Recognition of ephrin type-A receptor 8 by an antibody Fv

The surface of ephrin type-A receptor 8 covered by this antibody comprised three helical stretches and two loops, mixing small alanines and glycines with larger hydrophobic and charged side chains. All structures were modelled, and each gain, loss or retention of binding was computed rather than measured.

Target sequence: GSSGSSGLTVGDWLDSIRMGRYRDHFAAGGYSSLGMVLRMNAQDVRALGITLMGHQKKILGSIQTMRAQLTSTQGSGPSSG

Starting antibody: VH: QVQLQQSGAELVKPGASVKLSCKASGYTFTDYFMYWVKQRPGQGLEWIGEIEPENDKKNFNEKFKSKATLTVDKSSSTAYMQLSSLTSEDSAVYYCTRGSLFDYWGQGTLVTVSA VL: DIQMTQSPASLSVSVGETVTITCRASENIRYRVAWYQQKQGKSPQLLVYASKLLADGVPSRFSGSGSGTQYSLKINSLQSEDFGSYYCQHLNSIPYTFGGGTKLEIK

Predicted starting complex, target first:
């Protein structure tokens, strides 16, 4: 749906971090799903053809945060905390 | 306007060193990689290496790792490349170019190594 | 190192013709290709990046395509200002090697 489910598009994710201008960069690189995006490493992000390093770092940081959140959520089950 | 202004032509003897400069303006110098590229007459382009100005991190084409030394001066927004132990094979035009895309290029510096 | 084999090495063509220049990479470079134009006595200028995205200000008669190891630059309806040398480059991994170039000359 439209409310931030795990079914979010690459474009929806990029908009959420104010990087929507890079939709075409991800599409041109063959990154058509968030599953593909979540597997990107630093070199993959750098290879997107984005000129500003700050934007590259923001994108990579968001990917790393999403990976950490998914790992924590799936590994913990019902949280006590 | 983004500009990369390179230093003037160099005529040097074999065995010497030369230090080329590339002054950046029109953008935040520390936000972009600086790359260096070699072009010999009638030959193609060769990527020499890169420097990240904010943290001085460098990567080189292995072919040039012992030939080129890359530095920056953040206060003057200037990148430098020193070429050492010059031979005739080092005679070329050398470019600085910005960013992950090579989207802006300096005008080039001709280095001629002649006895 | 990834090798970029560019062809043809030169072309002699007329204004109004359509030209295709190709690059073959020695391994899959996953759309990480840039194309440059260099006019006599000038620095290279970026035309296309990420295989098919046009740099700012580049006319739409230029287009890039390809996948895997095979990539092309197409110039539709050549203009007099399009003559010069063209280079491909991969940006997959260091070193970022260039193709050998294509010299595009007026017939």
């Amino acid at each position: 749906g439209s409310s931030g489910s795990s079914g979010l598009t690459v474009g929806d994710w990029l908009d959420s971090i104010r990087m929507g201008r890079y939709r075409d960069h991800f599409a041109a690189g063959g990154y058509s799903s968030l599953g593909m995006v979540l597997r990107m490493n630093a070199q993959d992000v750098r290879a997107l053809g984005i000129t500003l390093m700050g934007h590259q770092k923001k994108i990579l940081g968001s990917i790393q945060t999403m990976r950490a959140q998914l790992t924590s959520t799936q590994g913990s089950g019902p949280s006590s905390g | 306007q983004v500009q990369l202004q390179q230093s003037g032509a160099e005529l040097v003897k074999p065995g010497a060193s030369v230090k080329l400069s590339c002054k950046a303006s029109g953008y935040t110098f520390t936000d972009y990689f600086m790359y260096w590229v070699k072009q010999r007459p009638g030959q193609g382009l060769e990527w020499i290496g890169e420097i990240e100005p904010e943290n001085d991190k460098k990567n080189f084409n292995e072919k040039f790792k012992s030939k080129a030394t890359l530095t920056v001066d953040k206060s003057s927004s200037t990148a430098y490349m020193q070429l050492s132990s010059l031979t005739s094979e080092d005679s070329a035009v050398y470019y600085c170019t910005r960013g992950s895309l090579f989207d802006y290029w300096g005008q080039g510096t001709l280095v001629t190594v002649s006895a | 190192d990834i090798q970029m084999t560019q062809s043809p090495a030169s072309l002699s063509v007329s204004v109004g013709e359509t030209v295709t220049i190709t690059c073959r990479a020695s391994e899959n470079i996953r759309y990480r290709v840039a194309w440059y134009q260099q006019k006599q006595g000038k620095s290279p200028q970026l035309l296309v990046y990420a295989s098919k995205l046009l740099a700012d200000g580049v006319p739409s008669r230029f287009s890039g395509s390809g996948s895997g190891t095979q990539y092309s630059l197409k110039i539709n309806s050549l203009q007099s200002e399009d003559f010069g040398s063209y280079y491909c480059q991969h940006l997959n991994s260091i070193p970022y090697t260039f193709g050998g170039g294509t010299k595009l000359e007026i017939k």

Numbering ran sequentially along each chain, not by an antibody scheme. Initially the heavy chain covered target R46 and the stretch from G49 to Q56, while the light chain lay over target D24 to Y31 and Q43 to A47. Each variant was made from the incumbent, the best design so far.

The binder was first modified through light Y31I/K52F, and its predicted affinity fell sharply. Light Y31, in CDR-L1, had rested against target A28, G29 and G30, and light K52, in CDR-L2, against A28. The variant could not be placed reliably, leaving the cause unclear, and was discarded.

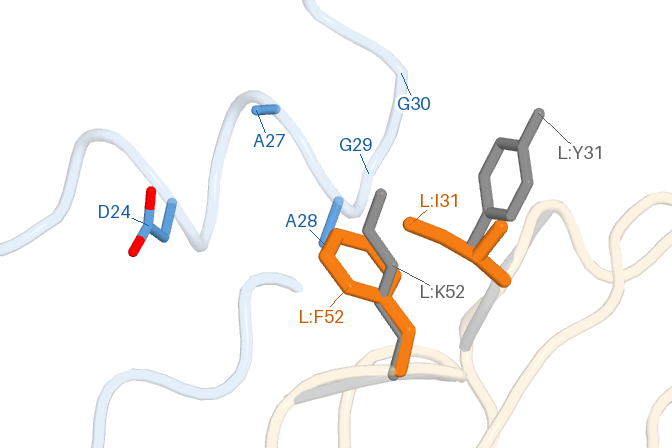
Light Y31I/K52F laid onto the earlier pose near target A28, G29 and G30, with old side chains gray, new ones orange and target residues blue. Dashes in these pictures mark polar contacts in a single prediction; some don't hold up in repeat predictions, and the text doesn't count them.

Of the incumbent and the heavy Y32H/light L53N variant, the better predicted binder was the incumbent. Heavy Y32, in CDR-H1, had covered target T51 and L52, and light L53 had lain along target D24, H25 and A28. Both replacements offered less nonpolar surface, a plausible cost, though no dependable structure emerged to confirm it.

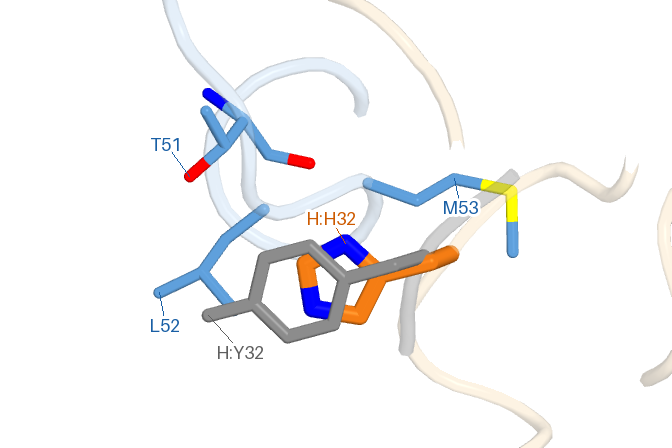
Heavy Y32H beside target T51, L52 and M53.

The next change was heavy Y32V/S100D, and the modelled hold on the target became far looser. It removed the ring over target T51 and L52 and put a charge where heavy S100, in CDR-H3, had hydrogen-bonded to target Q56. The binding geometry was uncertain, and neither edit was kept.

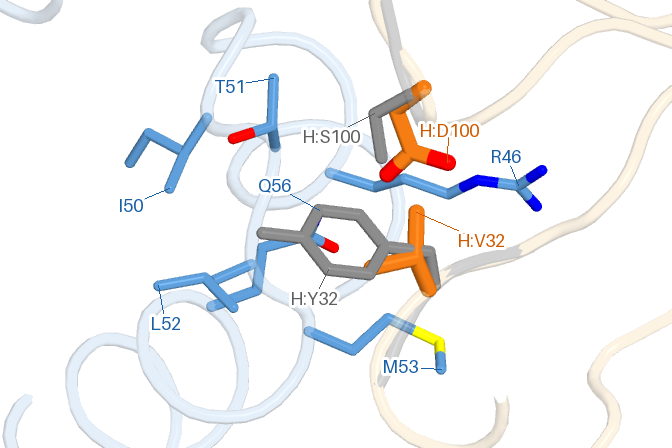
Heavy Y32V/S100D laid onto the earlier pose near target R46, T51, L52 and Q56.

With heavy T30I/Y35E, the complex was predicted to stay about as stable as before. Heavy position 30 only grazed target M53 with either residue. Heavy E35 replaced a hydrogen bond to target R46 with a salt bridge, and heavy S100 and light Y96 gained hydrogen bonds to that arginine. The cost of stripping water from a carboxylate may have cancelled these gains. The incumbent remained.

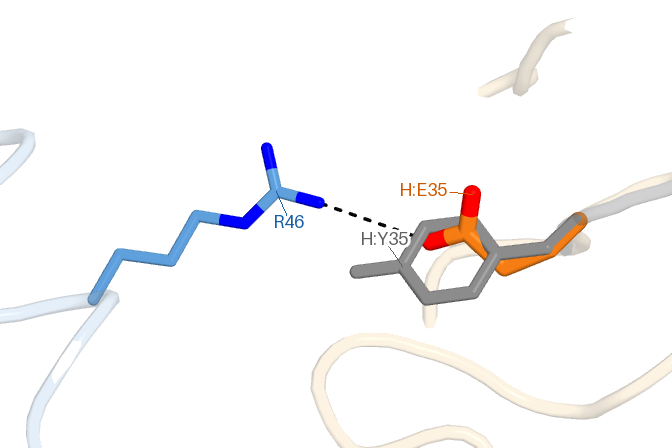
Heavy Y35E beside target R46.

Through heavy Y32A alone, the binder's computed affinity dropped steeply, and its position on the target became uncertain. This rejected edit isolated the tyrosine's importance. A methyl group presumably could not replace a broad ring against the target loop at T51 and L52.

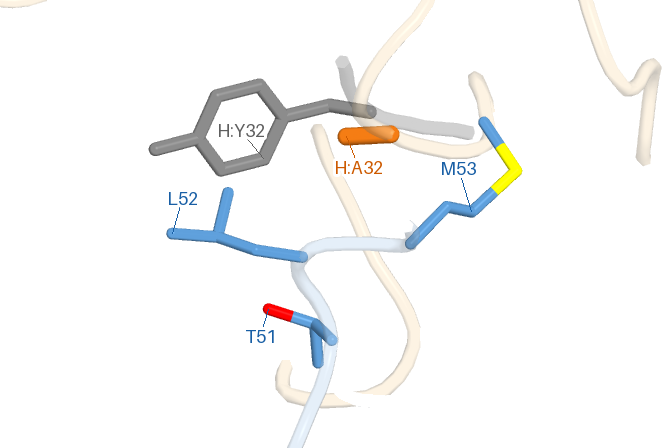
Heavy Y32A beside target T51, L52 and M53.

Between the incumbent and heavy F33W/L101S, the predictions favored the variant, which became the incumbent. Heavy W33 lay against target R46 and M53 as the phenylalanine had, while heavy S101 gave up most of the leucine's contact with target G49 and T51. An indole suits both arginine and methionine and may have outweighed that loss, but the edits were not tested separately.

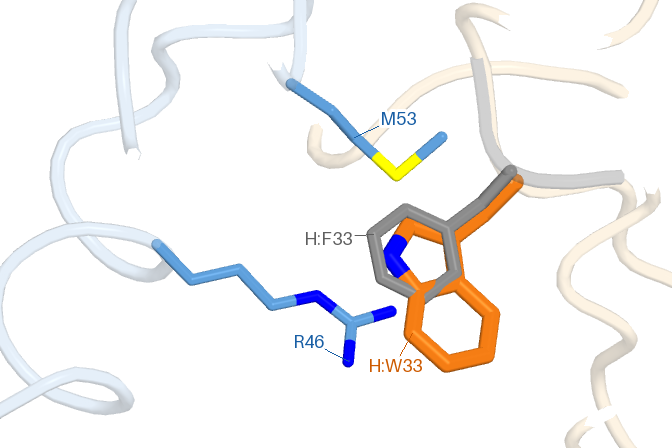
Heavy F33W beside target R46 and M53.

The change to light Y31R/I94L left the expected grip much weaker and was dropped. Light Y31 had covered target A28 to G30, whereas light I94, in CDR-L3, had made no consistent contact. With no trustworthy model of the complex, the contacts could not assign the loss to either edit.

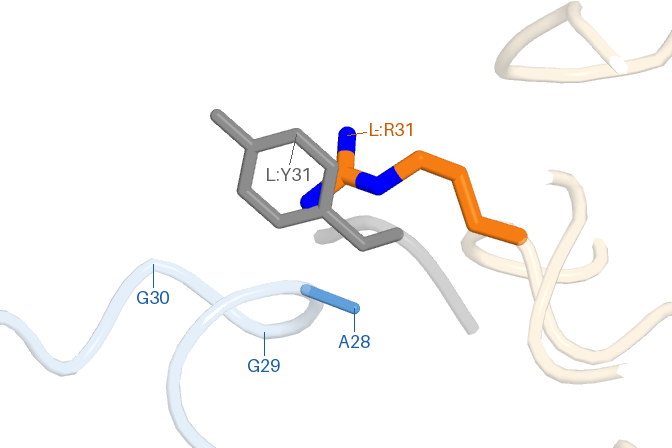
Light Y31R beside target A28, G29 and G30.

Owing to heavy Y32R/G99L, the predicted complex weakened greatly and had no well-defined arrangement. Losing the ring on target T51 and L52 may have been enough. Leucine also added bulk where heavy G99 had just brushed target T51, possibly crowding CDR-H3. The incumbent stood.

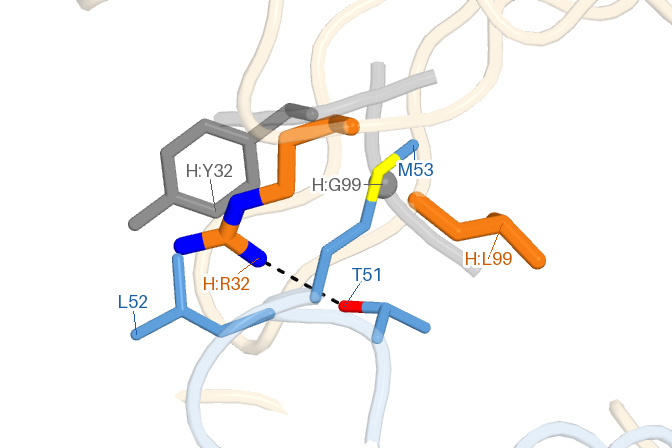
Heavy Y32R/G99L beside target T51, L52 and M53.

The binder was next modified through heavy S101I/light Y31R, and its predicted affinity rose. Heavy I101 restored packing against target G49 and T51, and neighboring S100 gained a hydrogen bond to the backbone of target R46. Light R31 touched only target G29, while light R32 gained packing against target Y31. Renewed nonpolar cover of the target loop was a plausible explanation, and arginine at light 31 was evidently tolerable in this setting. Both edits were carried forward.

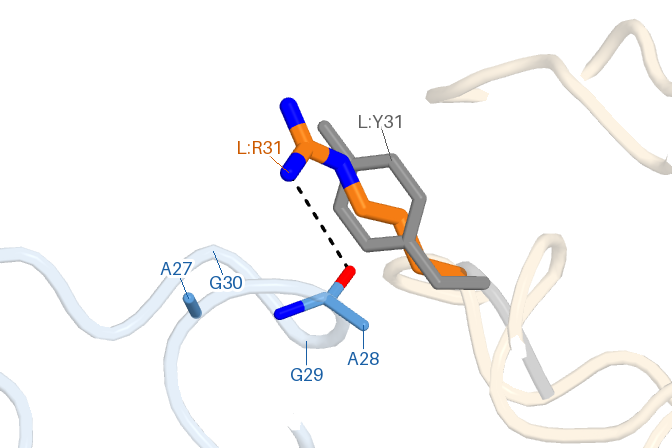
Light Y31R beside target A27, A28, G29 and G30.

Of the incumbent and heavy Y32G/light Y49Q, the incumbent was computed to bind far better. Besides removing the heavy-chain ring, the variant lost a light framework tyrosine that had hydrogen-bonded to target H25 and leaned on H25 and G49. Glutamine can form hydrogen bonds but has no aromatic face. No reliable placement was found.

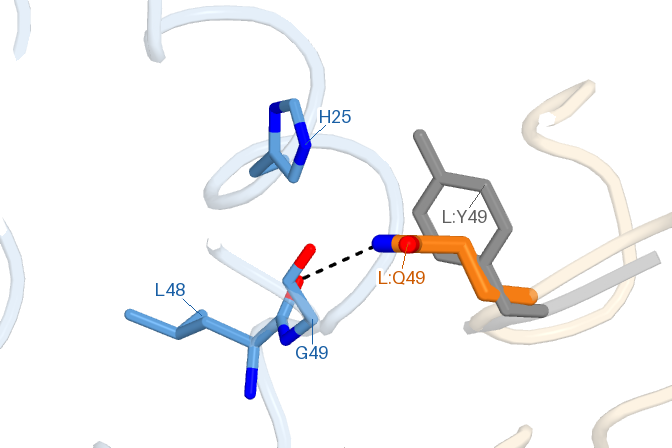
Light Y49Q beside target H25, L48 and G49.

The change was then light Y96L, and the modelled hold tightened. This CDR-L3 position lost its hydrogen bond to target Q43 and now scarcely reached it, while elsewhere heavy E52 gained a salt bridge to target K57. The smaller side chain may have let the two proteins settle together more favorably, at the price of a dispensable hydrogen bond. The edit was kept.

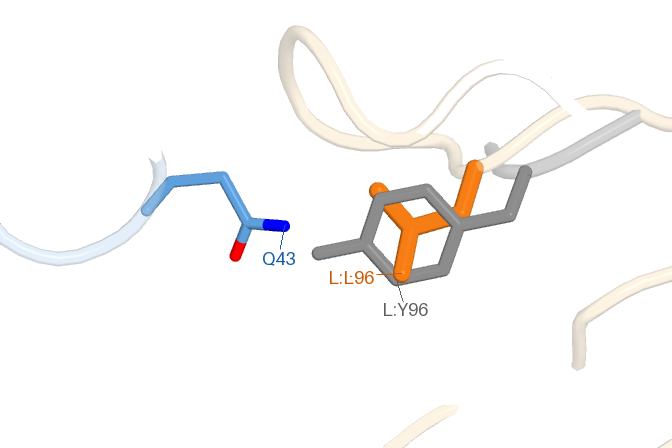
Light Y96L beside target Q43.

Owing to heavy N55H/light Y49W, the complex was predicted to weaken severely. Heavy position 55 stayed at the fringe of target K57, and light W49 still met target H25, L48 and G49, but without the hydrogen bond to H25. Light R31 also lost target G29, and light L53 lost target H25, suggesting that the larger ring displaced its neighbors. The variant was set aside.

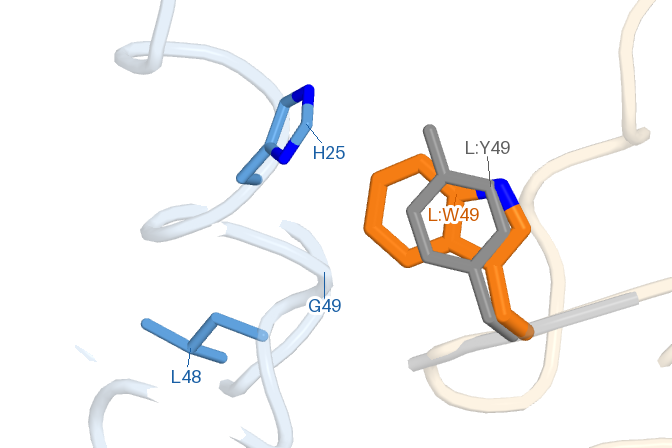
Light Y49W beside target H25, L48 and G49.

Modified through heavy W33R/light Y49L, the binder lost much of its expected affinity. Heavy R33 kept its packing and hydrogen-bonded to target Q56, but brought a positive charge close to target R46. Light L49 lost the hydrogen bond to target H25 and hardly reached H25, L48 or G49. Repulsion and lost packing probably both contributed, and neither edit was retained.

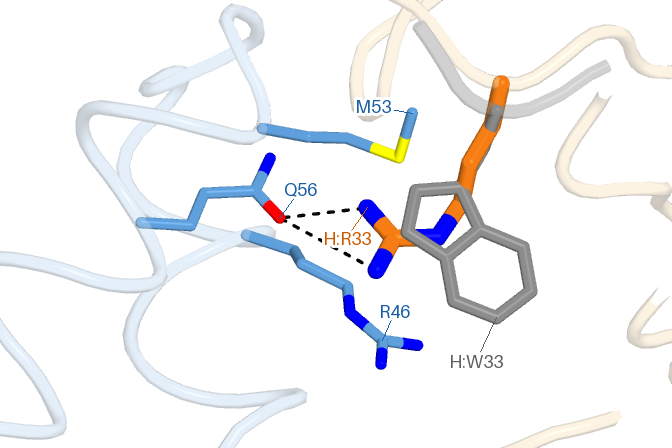
Heavy W33R beside target R46, M53 and Q56.

Between the incumbent and heavy D103E/light R32K, the stronger predicted binder was the variant, which took over. The longer heavy E103 rested on target T51, which aspartate had only skimmed. Light K32 gave up the arginine's salt bridge to target D44, but kept its hydrogen bond to target Y31 and extended its packing to target L48. In this design light R30 paired with target D44. Closer fit at either edited site could have explained the gain.

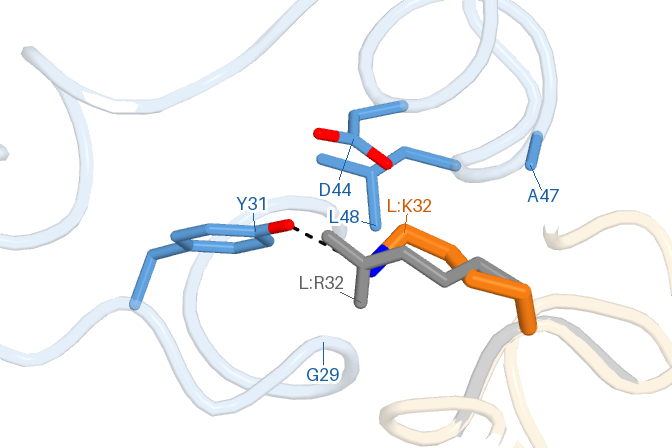
Light R32K beside target Y31, D44, A47 and L48.

The change to heavy E52I/light L53N made the computed hold far looser. Heavy I52, in CDR-H2, still met target M53, but light N53 withdrew from target H25 and nearly from A28, and light R31 lost its packing on target G29 and G30. New salt bridges to target K57 and D44 did not compensate. Light L53N had now appeared in two rejected variants, suggesting, without isolating, a need for nonpolar contact on this helix.

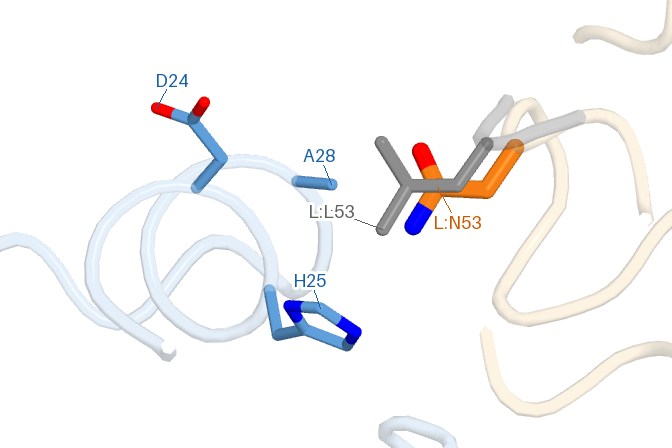
Light L53N beside target D24, H25 and A28.

With heavy I101V/light R31Y, the modelled complex remained about as strong. The shorter heavy V101 kept target G49 but lost T51, which heavy S100 picked up. Light Y31 covered target G29 and G30, as the incumbent's arginine did, without its hydrogen bond to the backbone of target A28. Hydrogen bonds gained and lost elsewhere appeared to balance, and the incumbent stayed.

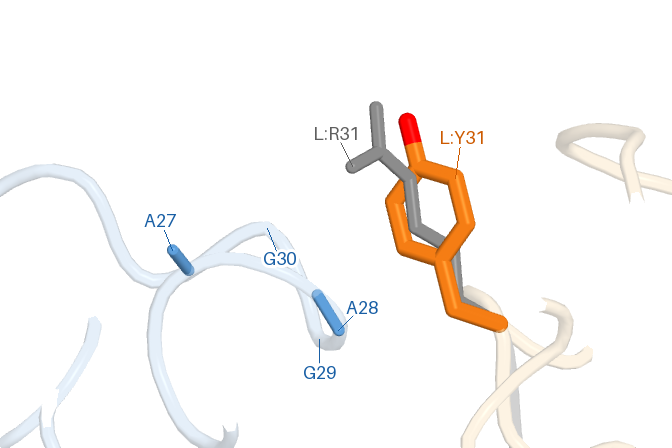
Light R31Y beside target A28, G29 and G30.

Through heavy Y32N/E52L, predicted affinity fell a long way, and no credible arrangement was obtained. Heavy Y32 had covered target T51 and L52, and heavy E52 had touched target M53. The rejection matched every other replacement of this tyrosine, although losing the glutamate may also have mattered.

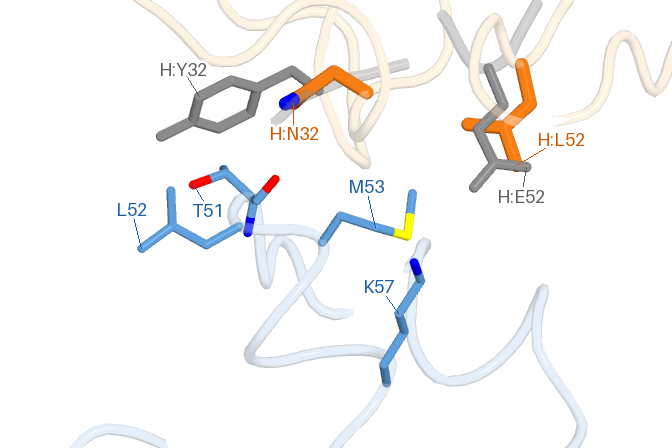
Heavy Y32N/E52L beside target T51, L52, M53 and K57.

Of the incumbent and heavy I101L/light L96F, the incumbent was expected to bind better. Heavy L101 reached target A47 as well as G49 and T51, and light F96 pressed against target Q43. However, heavy S100 traded its bond to the backbone of target R46 for other hydrogen bonds, and light K32 lost its bond to target Y31. Restoring a ring at light 96 may have undone the benefit of the smaller leucine.

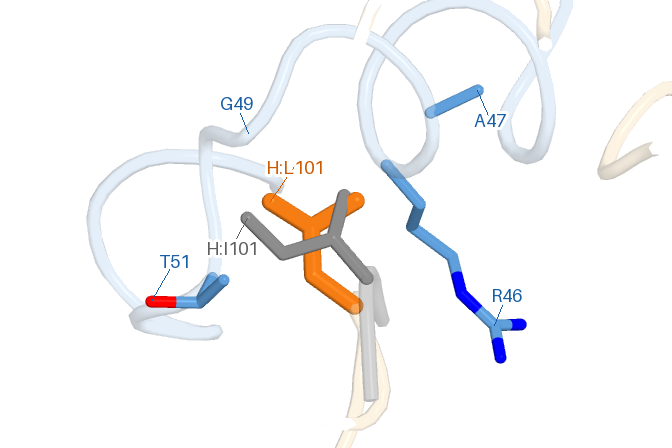
Heavy I101L beside target R46, A47, G49 and T51.

The best design overall carried heavy F33W/L101I/D103E and light Y31R/R32K/Y96L, and was predicted to bind far better than the starting antibody, with a confidently modelled interface.

Final antibody: VH: QVQLQQSGAELVKPGASVKLSCKASGYTFTDYWMYWVKQRPGQGLEWIGEIEPENDKKNFNEKFKSKATLTVDKSSSTAYMQLSSLTSEDSAVYYCTRGSIFEYWGQGTLVTVSA VL: DIQMTQSPASLSVSVGETVTITCRASENIRRKVAWYQQKQGKSPQLLVYASKLLADGVPSRFSGSGSGTQYSLKINSLQSEDFGSYYCQHLNSIPLTFGGGTKLEIK

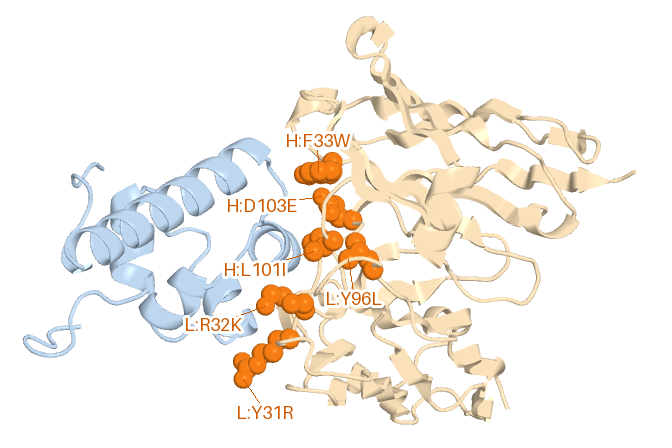
The whole final complex, with the target pale blue, the binder pale orange and side chains that differ from the start as orange spheres.

On the heavy chain, the predictions favored tyrosine at 32 against target T51 and L52, and every variant without it fared worse. They favored tryptophan at heavy 33 against target R46 and M53, alongside the unedited salt bridge from heavy E50 to R46. Heavy I101 and E103 covered the target loop around T51, although these, like W33, arrived in paired edits.

On the light chain, the predictions favored Y49, offering target H25 both a ring and a hydroxyl, nonpolar L53 against target H25 and A28, K32 reaching target Y31 and L48, and leucine over an aromatic residue at 96. Light 31 accommodated arginine or tyrosine. The changes they argued against were a positive charge beside target R46, hydrophobic replacements of heavy E52, and any trade of the tyrosines at heavy 32 and light 49 for the alternatives tried. Extra salt bridges alone did not ensure tighter predicted binding.